# Reading a nanobody interface, one substitution at a time

Target, a SnoaL-like domain-containing protein from leotiomyceta fungi (possibly one domain of it): MALTDAILRAEVEKLYNSLQDQPQHSAEQAITVKRIIELHLVAFKYYDFERTKLLVDPNYKQHSIFVGDGRESLIDMAKIMEKWAESKWTEPGKPHIKMNIKRILVDGPYVVVQHHSQRWEGDIGNHVIDIYRVKDEKFTEHWESVMDVVPESELKHENGQF
Starting nanobody (VHH), the first parent sequence: QVQLQESGGGLVQAGGSLRLSCKASGISIDYFEMTWYRQAPGKERELVALIKTNGDTKTVDSVKGRFTISRDNVQNTVYLEMNNLKPEDTAVYYCNALFRAYGFEYWGQGTQVTVSS

A model of the two together, with the target as the first chain:
């Protein structure tokens, strides 16, 4: 089914309402949380780069060591992920890397997203922390940290990794 | 579809030279760390040389000074210049592309290099 504004809004609301272990968000903070959820959907699930550009400042500052700079750095990352997912996922619809959002925190102009990403079927995955800056309703800056999820048997505790 | 295609292998006498090429299609190598590996019969695949996205290189001691890795992002191609070849360099040489952020890894089919005495 093609992505429409109605489908996108419904999916954003569903994901927003599914979040657990979250601080109370003000109405203004909730808008930011839904906007970063929307970004993840349009860029990394639907590969809708026109909608992606509406959410991201053209002069987006990238701090990831893995890609270049500018708004194009986010689109480049999404394209790399799209090509990888096409070779690794066999599910119906558009294959995409699974990004299971665990927490979204907002403080002033900053939004932090913690997610578990899976690159292929059965992948134990990555633990990813993304920090974005928001200004004038657009994402303007990004930092990230990526580390491997390890088998539960390697943990020195029973609290999981998320 | 992503594909890495090696070429330039063949039979050469000891002391000779070869230039291997690895042409990528379906991806741009701009953001990929590119590596040449080799595997001799009955042995494990081993790293020979790598070139990072910023152009920095690493070459294993056994080929240092003899082999040079380079990249041409415009032509979407990685090269391995092999000089002063020795019989122990005989192997299938494989091109590898790695996107380090998420460990996305692609392999070529390999090209045979045979160095005769």
């Amino acid at each position: 089914m093609a992505l429409t504004d109605a489908i996108l809004r419904a999916e954003v609301e569903k994901l927003y309402n599914s979040l657990q272990d979250q601080p109370q968000h003000s109405a203004e903070q909730a808008i930011t949380v839904k906007r970063i959820i929307e970004l993840h959907l349009v860029a990394f699930k639907y590969y809708d780069f026109e909608r992606t550009k509406l959410l991201v400042d053209p002069n987006y500052k990238q701090h990831s060591i893995f890609v270049g700079d500018g708004r194009e750095s986010l689109i480049d990352m999404a394209k790399i992920m799209e090509k990888w997912a096409e070779s690794k996922w066999t599910e119906p619809g558009k294959p995409h890397i699974k990004m299971n959002i665990k927490r979204i925190l907002v403080d002033g102009p900053y939004v932090v997203v913690q997610h578990h990403s899976q690159r292929w079927e059965g992948d134990i995955g990555n633990h990813v922390i993304d920090i974005y800056r928001v200004k004038d309703e657009k994402f303007t800056e990004h930092w990230e940290s990526v580390m491997d999820v390890v088998p539960e048997s390697e943990l020195k505790h029973e609290n999981g990794q998320f | 579809q992503v594909q890495l295609q090696e070429s330039g292998g063949g039979l050469v006498q000891a002391g000779g030279s070869l230039r291997l090429s690895c042409k990528a299609s379906g991806i741009s190598i701009d953001y990929f760390e590119m590596t040449w590996y080799r595997q001799a019969p009955g042995k494990e695949r081993e790293l020979v040389a790598l070139i990072k996205t910023n152009g920095d290189t690493k070459t294993v001691d056994s080929v240092k000074g003899r082999f040079t890795i380079s990249r041409d992002n415009v032509q979407n191609t990685v090269y391995l210049e092999m000089n002063n070849l020795k019989p122990e360099d005989t192997a299938v040489y494989y091109c590898n592309a790695l996107f380090r952020a998420y460990g996305f890894e692609y392999w070529g089919q390999g090209t045979q290099v045979t160095v005769s005495s």

Residues are numbered sequentially along each chain, not by an antibody scheme.

## The site

The nanobody sits on a largely greasy patch of the target. One helix supplies Asp76, Met77, Ile80, Met81, Lys83 and Trp84, and loop residues Phe66, Val67, Ile97 and Arg119 lie around it. In the starting design, binder Tyr31 in CDR1 packs on Val67, Gly68, Asp76 and Ile80, and its side chain hydrogen-bonds to Asp76 and to the backbone of Gly68. The rest of the contact comes from CDR3. Phe99 covers Phe66, Val67, Met77 and Ile80, while Phe104 reaches Ile80, Met81, Trp84, Ile97 and Arg119.

The structures and the binding outcomes below are plausible, but all are computed and none is measured.

## Gly26Arg, Arg100Lys, Phe104Leu, Tyr106Gln

Is the variant carrying Gly26Arg, Arg100Lys, Phe104Leu and Tyr106Gln an upgrade over the parent sequence for binding? No, it's predicted to be a large downgrade, so the parent stays. In the parent, Arg100 packs on target Phe66, Phe104 on five target residues and Tyr106 on Trp84, while Gly26 only grazes Lys83. The variant cannot be placed reliably on the target, so there are no new contacts to compare. Two aromatic side chains are lost together, which may cost greasy contact, but the four effects cannot be separated.

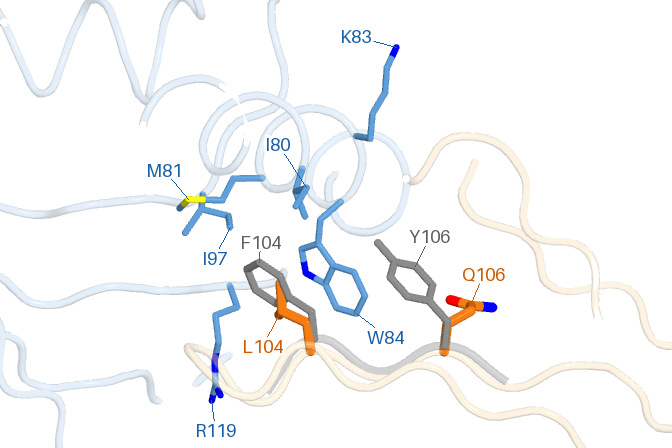
Phe104Leu and Tyr106Gln, with the old side chains gray, the new ones orange and target residues Ile80, Met81, Lys83, Trp84, Ile97 and Arg119 blue. Here and below, any dashes link polar atoms that lie close in one sampled model; some don't hold up in repeat predictions, and the text doesn't count them.

## Phe99Leu, Ala101Ser

Do Phe99Leu and Ala101Ser, both in CDR3, compromise recognition of the target? Yes, predicted recognition is plainly compromised, and the parent sequence is kept. Phe99 touches four target residues, but Leu99 keeps only Met77. Ser101 still packs on Phe66, as Ala101 does. Nearby, Tyr102 gains Met77 and a hydrogen bond to Glu144 but loses Val128. The smaller, non-aromatic leucine probably covers less of the patch, though the serine could also contribute.

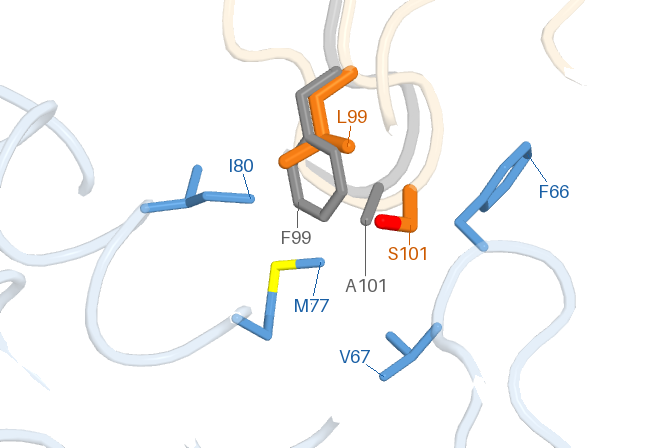
Phe99Leu and Ala101Ser, beside target residues Phe66, Val67, Met77 and Ile80.

## Phe99Trp, Phe104Met

Is the Phe99Trp, Phe104Met variant worse at binding than the parent sequence? Yes, much worse by prediction, and it is set aside. Trp99 packs on Met77, Ile80 and Met81 and its side chain hydrogen-bonds to the backbone of Phe66, but the packing on Phe66 and Val67 goes. Met104 keeps most of Phe104's contacts and loses Ile80. Tyr31 also lets go of Asp76. The bulkier tryptophan may push neighbors out of place, but with two substitutions that remains a guess.

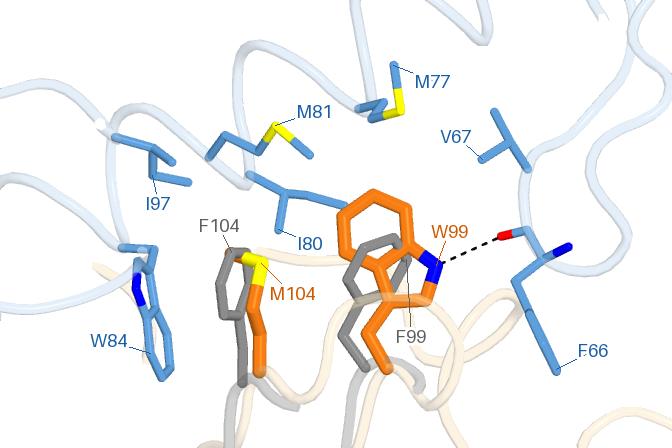
Phe99Trp and Phe104Met, beside target residues Phe66, Val67, Met77, Ile80, Met81, Trp84 and Ile97.

## Glu105His

How would Glu105His, a single substitution in CDR3, change the interaction with the target? It would weaken it, according to the prediction, so the parent remains in place. Both Glu105 and His105 only graze Trp84. The differences appear elsewhere: Tyr31 loses Val67, and Phe99 loses Phe66 and Val67. Changing the charge and shape of this side chain may disturb the loop, but the direct contacts do not explain the result.

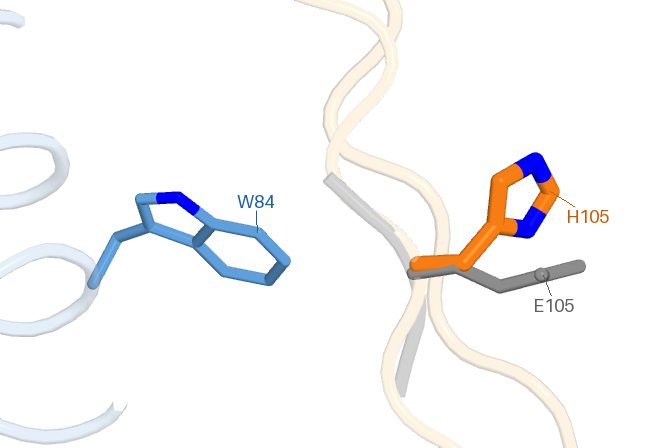
Glu105His, beside target residue Trp84.

## Ser28Thr, Asp30Ser, Asp56Ser, Glu105Asp

Does combining Ser28Thr, Asp30Ser, Asp56Ser and Glu105Asp reduce the binder's affinity for the target? Yes, predicted affinity is reduced, and the parent is unchanged. Positions 28 and 30 in CDR1 and 56 in CDR2 have no steady target contact before or after. Asp105, one carbon shorter than glutamate, still just grazes Trp84. Val2 gains Lys83 and Tyr102 gains Ile97 and Met99, while Tyr31 loses Val67 and Phe99 loses Phe66 and Val67. Two negative charges disappear, but the contacts do not show whether that matters.

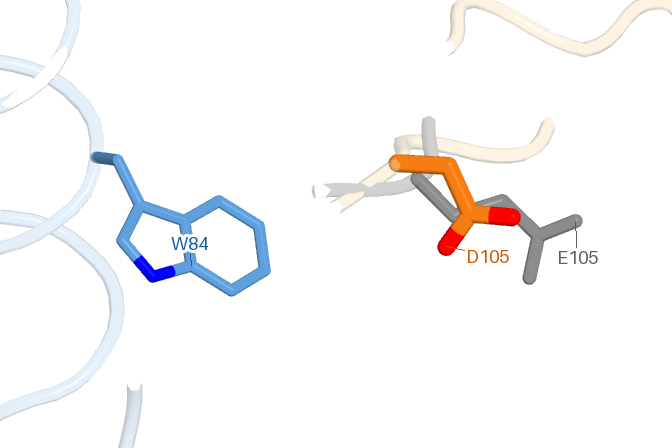
Glu105Asp, beside target residue Trp84.

## Ser28Asp, Glu33Asp, Lys52Arg, Tyr102Phe

Is the variant with Ser28Asp, Glu33Asp, Lys52Arg and Tyr102Phe an upgrade over the parent sequence? No, it's a predicted downgrade and is not carried forward. Only position 102 has steady target contact. Tyr102 packs on Met81, Arg119 and Val128, and its backbone hydrogen-bonds to Arg119. Phe102 packs on Met77 and Met81 instead, and that hydrogen bond is gone. Tyr31 and Phe99 also lose contacts around Val67. Losing the polar hydroxyl may make position 102 favor the greasy helix, but the other three substitutions could share the blame.

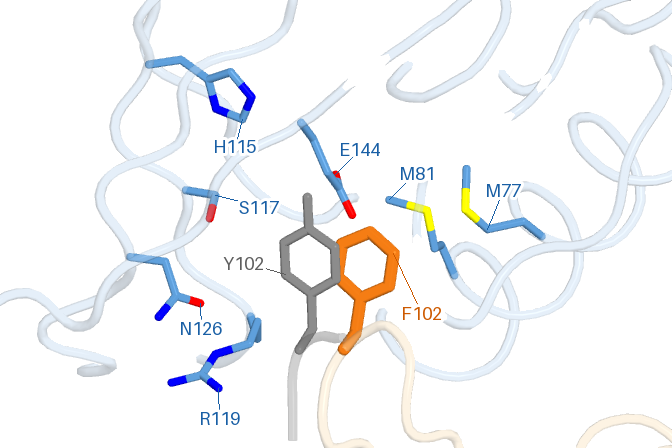
Tyr102Phe, beside target residues Met77, Met81, His115, Ser117, Arg119, Asn126 and Glu144.

## Asp30Thr, Glu33Asp, Tyr102Gly, Glu105Gly

Do Asp30Thr, Glu33Asp, Tyr102Gly and Glu105Gly together compromise recognition of the target? Yes, severely by prediction, and the parent holds. Tyr102's packing on Met81, Arg119 and Val128 is at stake, along with the slight touch of Glu105 on Trp84. Positions 30 and 33 have no steady contact to lose. The model gives no trustworthy placement for the variant. Glycine has no side chain to pack with and makes a loop more flexible, a likely but unisolated cause.

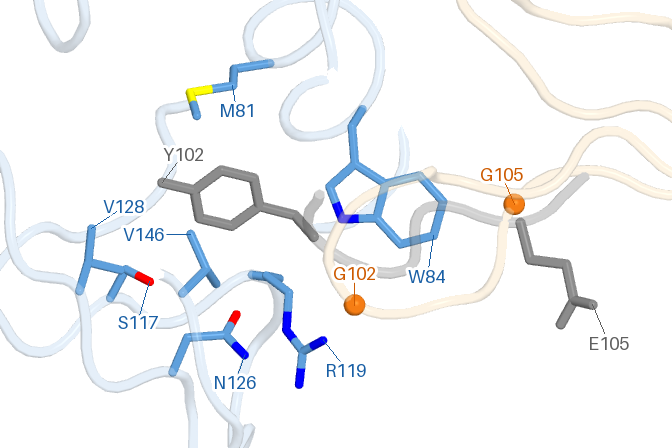
Tyr102Gly and Glu105Gly, with the variant laid onto the earlier design's pose, beside target residues Met81, Trp84, Ser117, Arg119, Asn126, Val128 and Val146.

## Gly26Trp, Arg100Ile, Tyr102Glu, Phe104Val

Is the variant with Gly26Trp, Arg100Ile, Tyr102Glu and Phe104Val worse at binding than the parent sequence? Yes, it's predicted to be far worse, so nothing is carried over. Again the pose is too uncertain to read contacts from. Phe104, with the broadest reach in CDR3, becomes a small valine, and Tyr102, which packs on Met81, becomes a charged glutamate. Less greasy surface and a charge beside a methionine would both plausibly hurt, but no single substitution can be singled out.

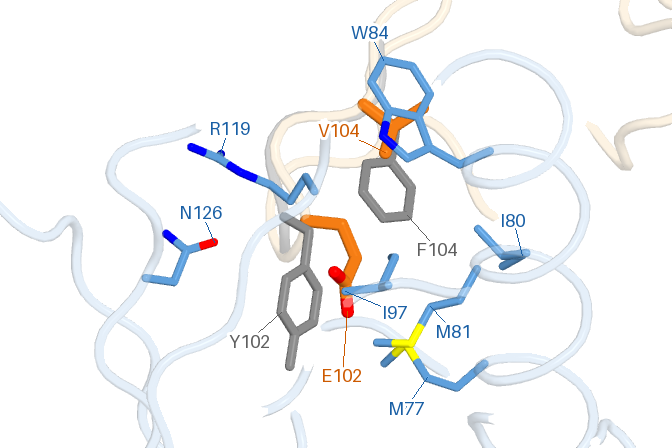
Tyr102Glu and Phe104Val, with the variant laid onto the earlier design's pose, beside target residues Met77, Ile80, Met81, Trp84, Ile97, Arg119 and Asn126.

## Tyr31Trp, Phe99Leu

How would Tyr31Trp with Phe99Leu change the interaction with the target? It would weaken it greatly, the prediction says, and the parent stands. Trp31 packs on Val67, Ser73, Asp76, Met77 and Ile80, but both hydrogen bonds made by Tyr31 vanish. Leu99 holds Met77 and Ile80 and gives up Phe66 and Val67. The losses fit a larger ring without tyrosine's hydroxyl and a smaller side chain at 99, though their shares are unknown.

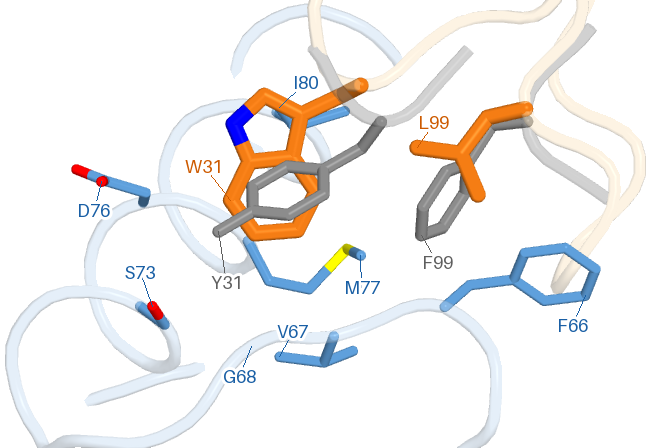
Tyr31Trp and Phe99Leu, beside target residues Phe66, Val67, Gly68, Ser73, Asp76, Met77 and Ile80.

## Gly103Arg

Does Gly103Arg, a lone substitution in CDR3, reduce the binder's affinity for the target? No, it's predicted to raise it, and this variant becomes the new parent sequence. Gly103 only brushes Arg119. Arg103 forms a salt bridge with target Asp148, although it also sits near the like charge of Arg119. Tyr102 gains packing on Asn126. The attraction to Asp148 probably outweighs the repulsion.

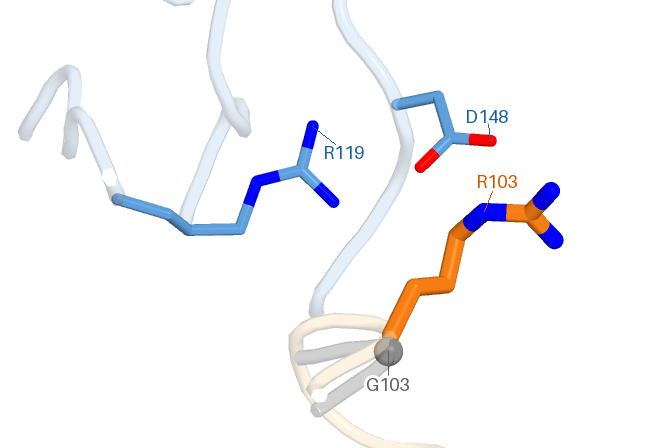
Gly103Arg, beside target residues Arg119 and Asp148.

## Tyr31Phe

Is Tyr31Phe, made alone on the Arg103 parent, an upgrade for binding? No, it's a large predicted downgrade, so that parent stays. Phe31 still packs on Asp76 and Ile80 but loses Val67 and the hydrogen bonds to Asp76 and the backbone of Gly68. Phe99 lets go of Phe66, and Tyr102 loses Asn126 and Val128. The missing hydroxyl accounts for the lost hydrogen bonds and probably for part of the drop.

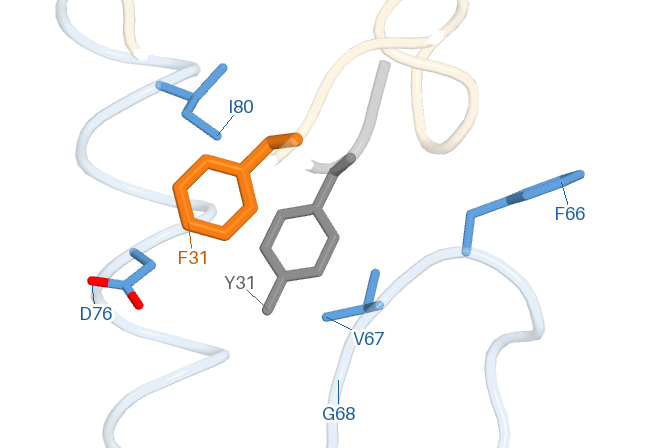
Tyr31Phe, beside target residues Phe66, Val67, Gly68, Asp76 and Ile80.

## Gly26Gln, Tyr31Phe, Phe99Tyr, Tyr102Met

Does the set Gly26Gln, Tyr31Phe, Phe99Tyr and Tyr102Met compromise recognition of the target? No, predicted recognition improves, and all four substitutions join the parent sequence. Phe31 again keeps only Asp76 and Ile80. Tyr99 packs on Met77 and Ile80, without Phe66 or Val67. Met102 keeps Met81 but loses Asn126, Val128 and the backbone hydrogen bond to Arg119. Gln26 merely grazes Lys83, while Val2 now packs on it. The listed contacts mostly shrink, so they do not explain the gain; the four may suit one another, and none can be credited alone.

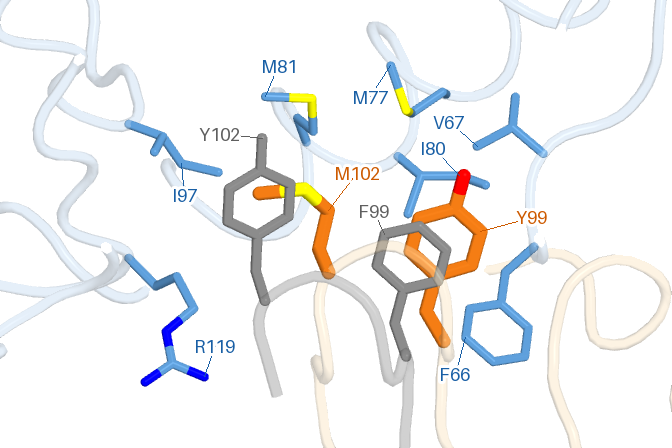
Tyr102Met and Phe99Tyr, beside target residues Phe66, Val67, Met77, Ile80, Met81, Ile97 and Arg119.

## Tyr99Leu

Is the Tyr99Leu variant worse at binding than the new parent sequence? Yes, far worse by prediction, and Tyr99 is retained. Tyr99 packs on Met77 and Ile80; Leu99 holds only Met77. Phe32 picks up Ile80, while Val2 loses Lys83. With just one substitution made, the loss of an aromatic ring at 99 is a likely cause.

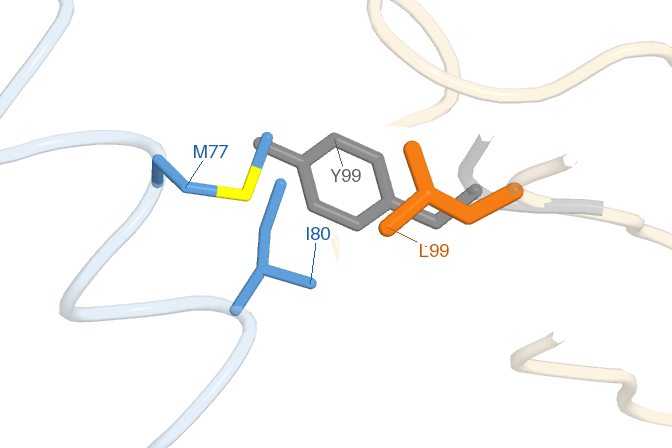
Tyr99Leu, beside target residues Met77 and Ile80.

## Ser28Asp, Glu33Asp

How would Ser28Asp and Glu33Asp, both in CDR1, change the interaction with the target? They would strengthen it, by prediction, and the pair enters the parent sequence. Neither position has steady target contact before or after. The one listed gain is Gln26 packing on Lys83. The extra negative charge at 28 may favor this arrangement, but the contacts offer no firm reason.

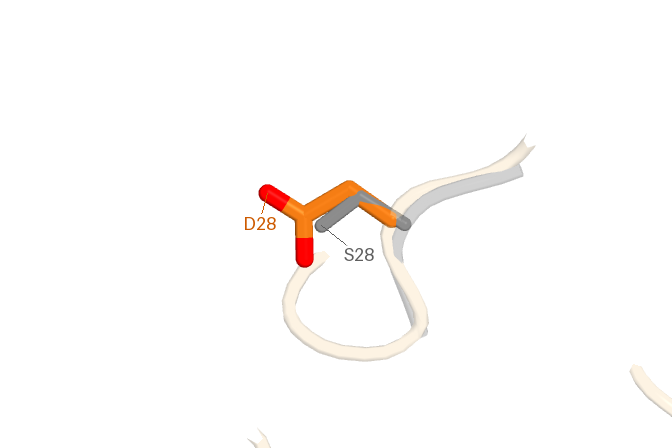
Ser28Asp, with no target residue close enough to be drawn.

## Arg103Gly

Does Arg103Gly reduce the binder's affinity for the target? Yes, predicted affinity falls, and Arg103 stays. Arg103 has its salt bridge with Asp148 despite the nearby Arg119; Gly103 has no steady target contact. Glycine carries no charge to offer Asp148, which probably explains the loss.

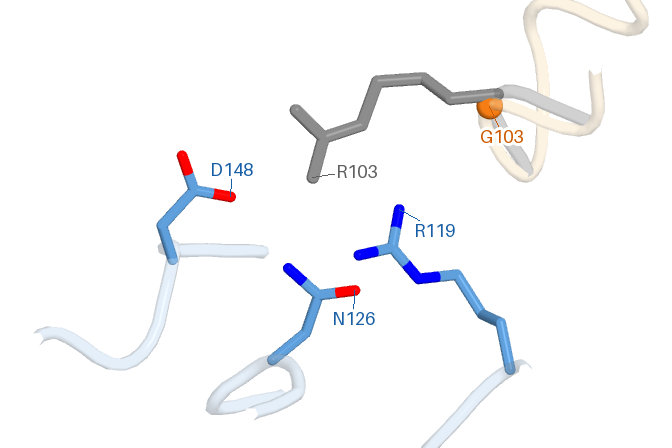
Arg103Gly, beside target residues Arg119, Asn126 and Asp148.

## The best design

The best design is the parent sequence that keeps Arg103. It differs from the start by Gly26Gln, Ser28Asp, Tyr31Phe, Glu33Asp, Phe99Tyr, Tyr102Met and Gly103Arg, and is predicted to bind far better.

Best design: QVQLQESGGGLVQAGGSLRLSCKASQIDIDFFDMTWYRQAPGKERELVALIKTNGDTKTVDSVKGRFTISRDNVQNTVYLEMNNLKPEDTAVYYCNALYRAMRFEYWGQGTQVTVSS

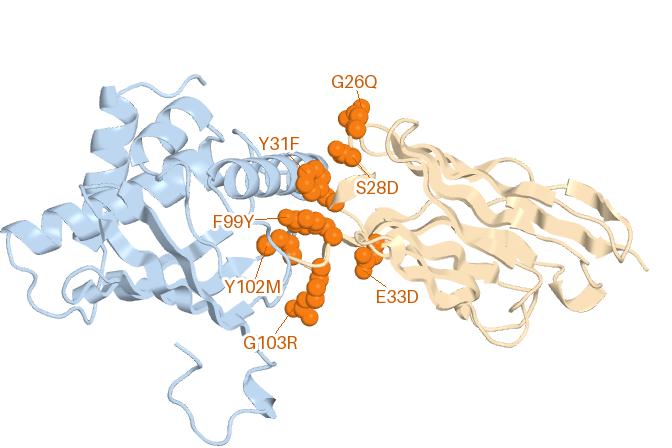
The whole final complex, with the target pale blue, the binder pale orange and the side chains that differ from the start shown as orange spheres.

## What this target wants from a binder

The predictions favor an aromatic side chain at binder position 99, against Met77 and Ile80. Leucine does badly there every time, once as a lone substitution. Tryptophan also fares badly, but only alongside Phe104Met.

Position 103 favors arginine, which pairs with Asp148. This is the clearest lesson, since adding it helps and removing it hurts, each time alone.

Position 104 appears to want phenylalanine, spread over Ile80, Met81, Trp84, Ile97 and Arg119. Leucine, methionine and valine all appear in losing variants, though never alone.

Position 31 depends on its surroundings. Phenylalanine hurts alone but sits in the best design beside Gln26, Tyr99 and Met102. At 102, methionine belongs to that same successful group, while phenylalanine, glycine and glutamate appear only in losing combinations.

Glu105 is best left alone: histidine hurts by itself, and aspartate and glycine occur in losing groups. Asp28 and Asp33 help as a pair in the later parent, without touching the target, yet they also appear in a losing group with Arg52 and Phe102. The predictions therefore favor keeping the greasy CDR3 contacts, placing positive charge near Asp148, and retesting substitutions whenever their neighbors change.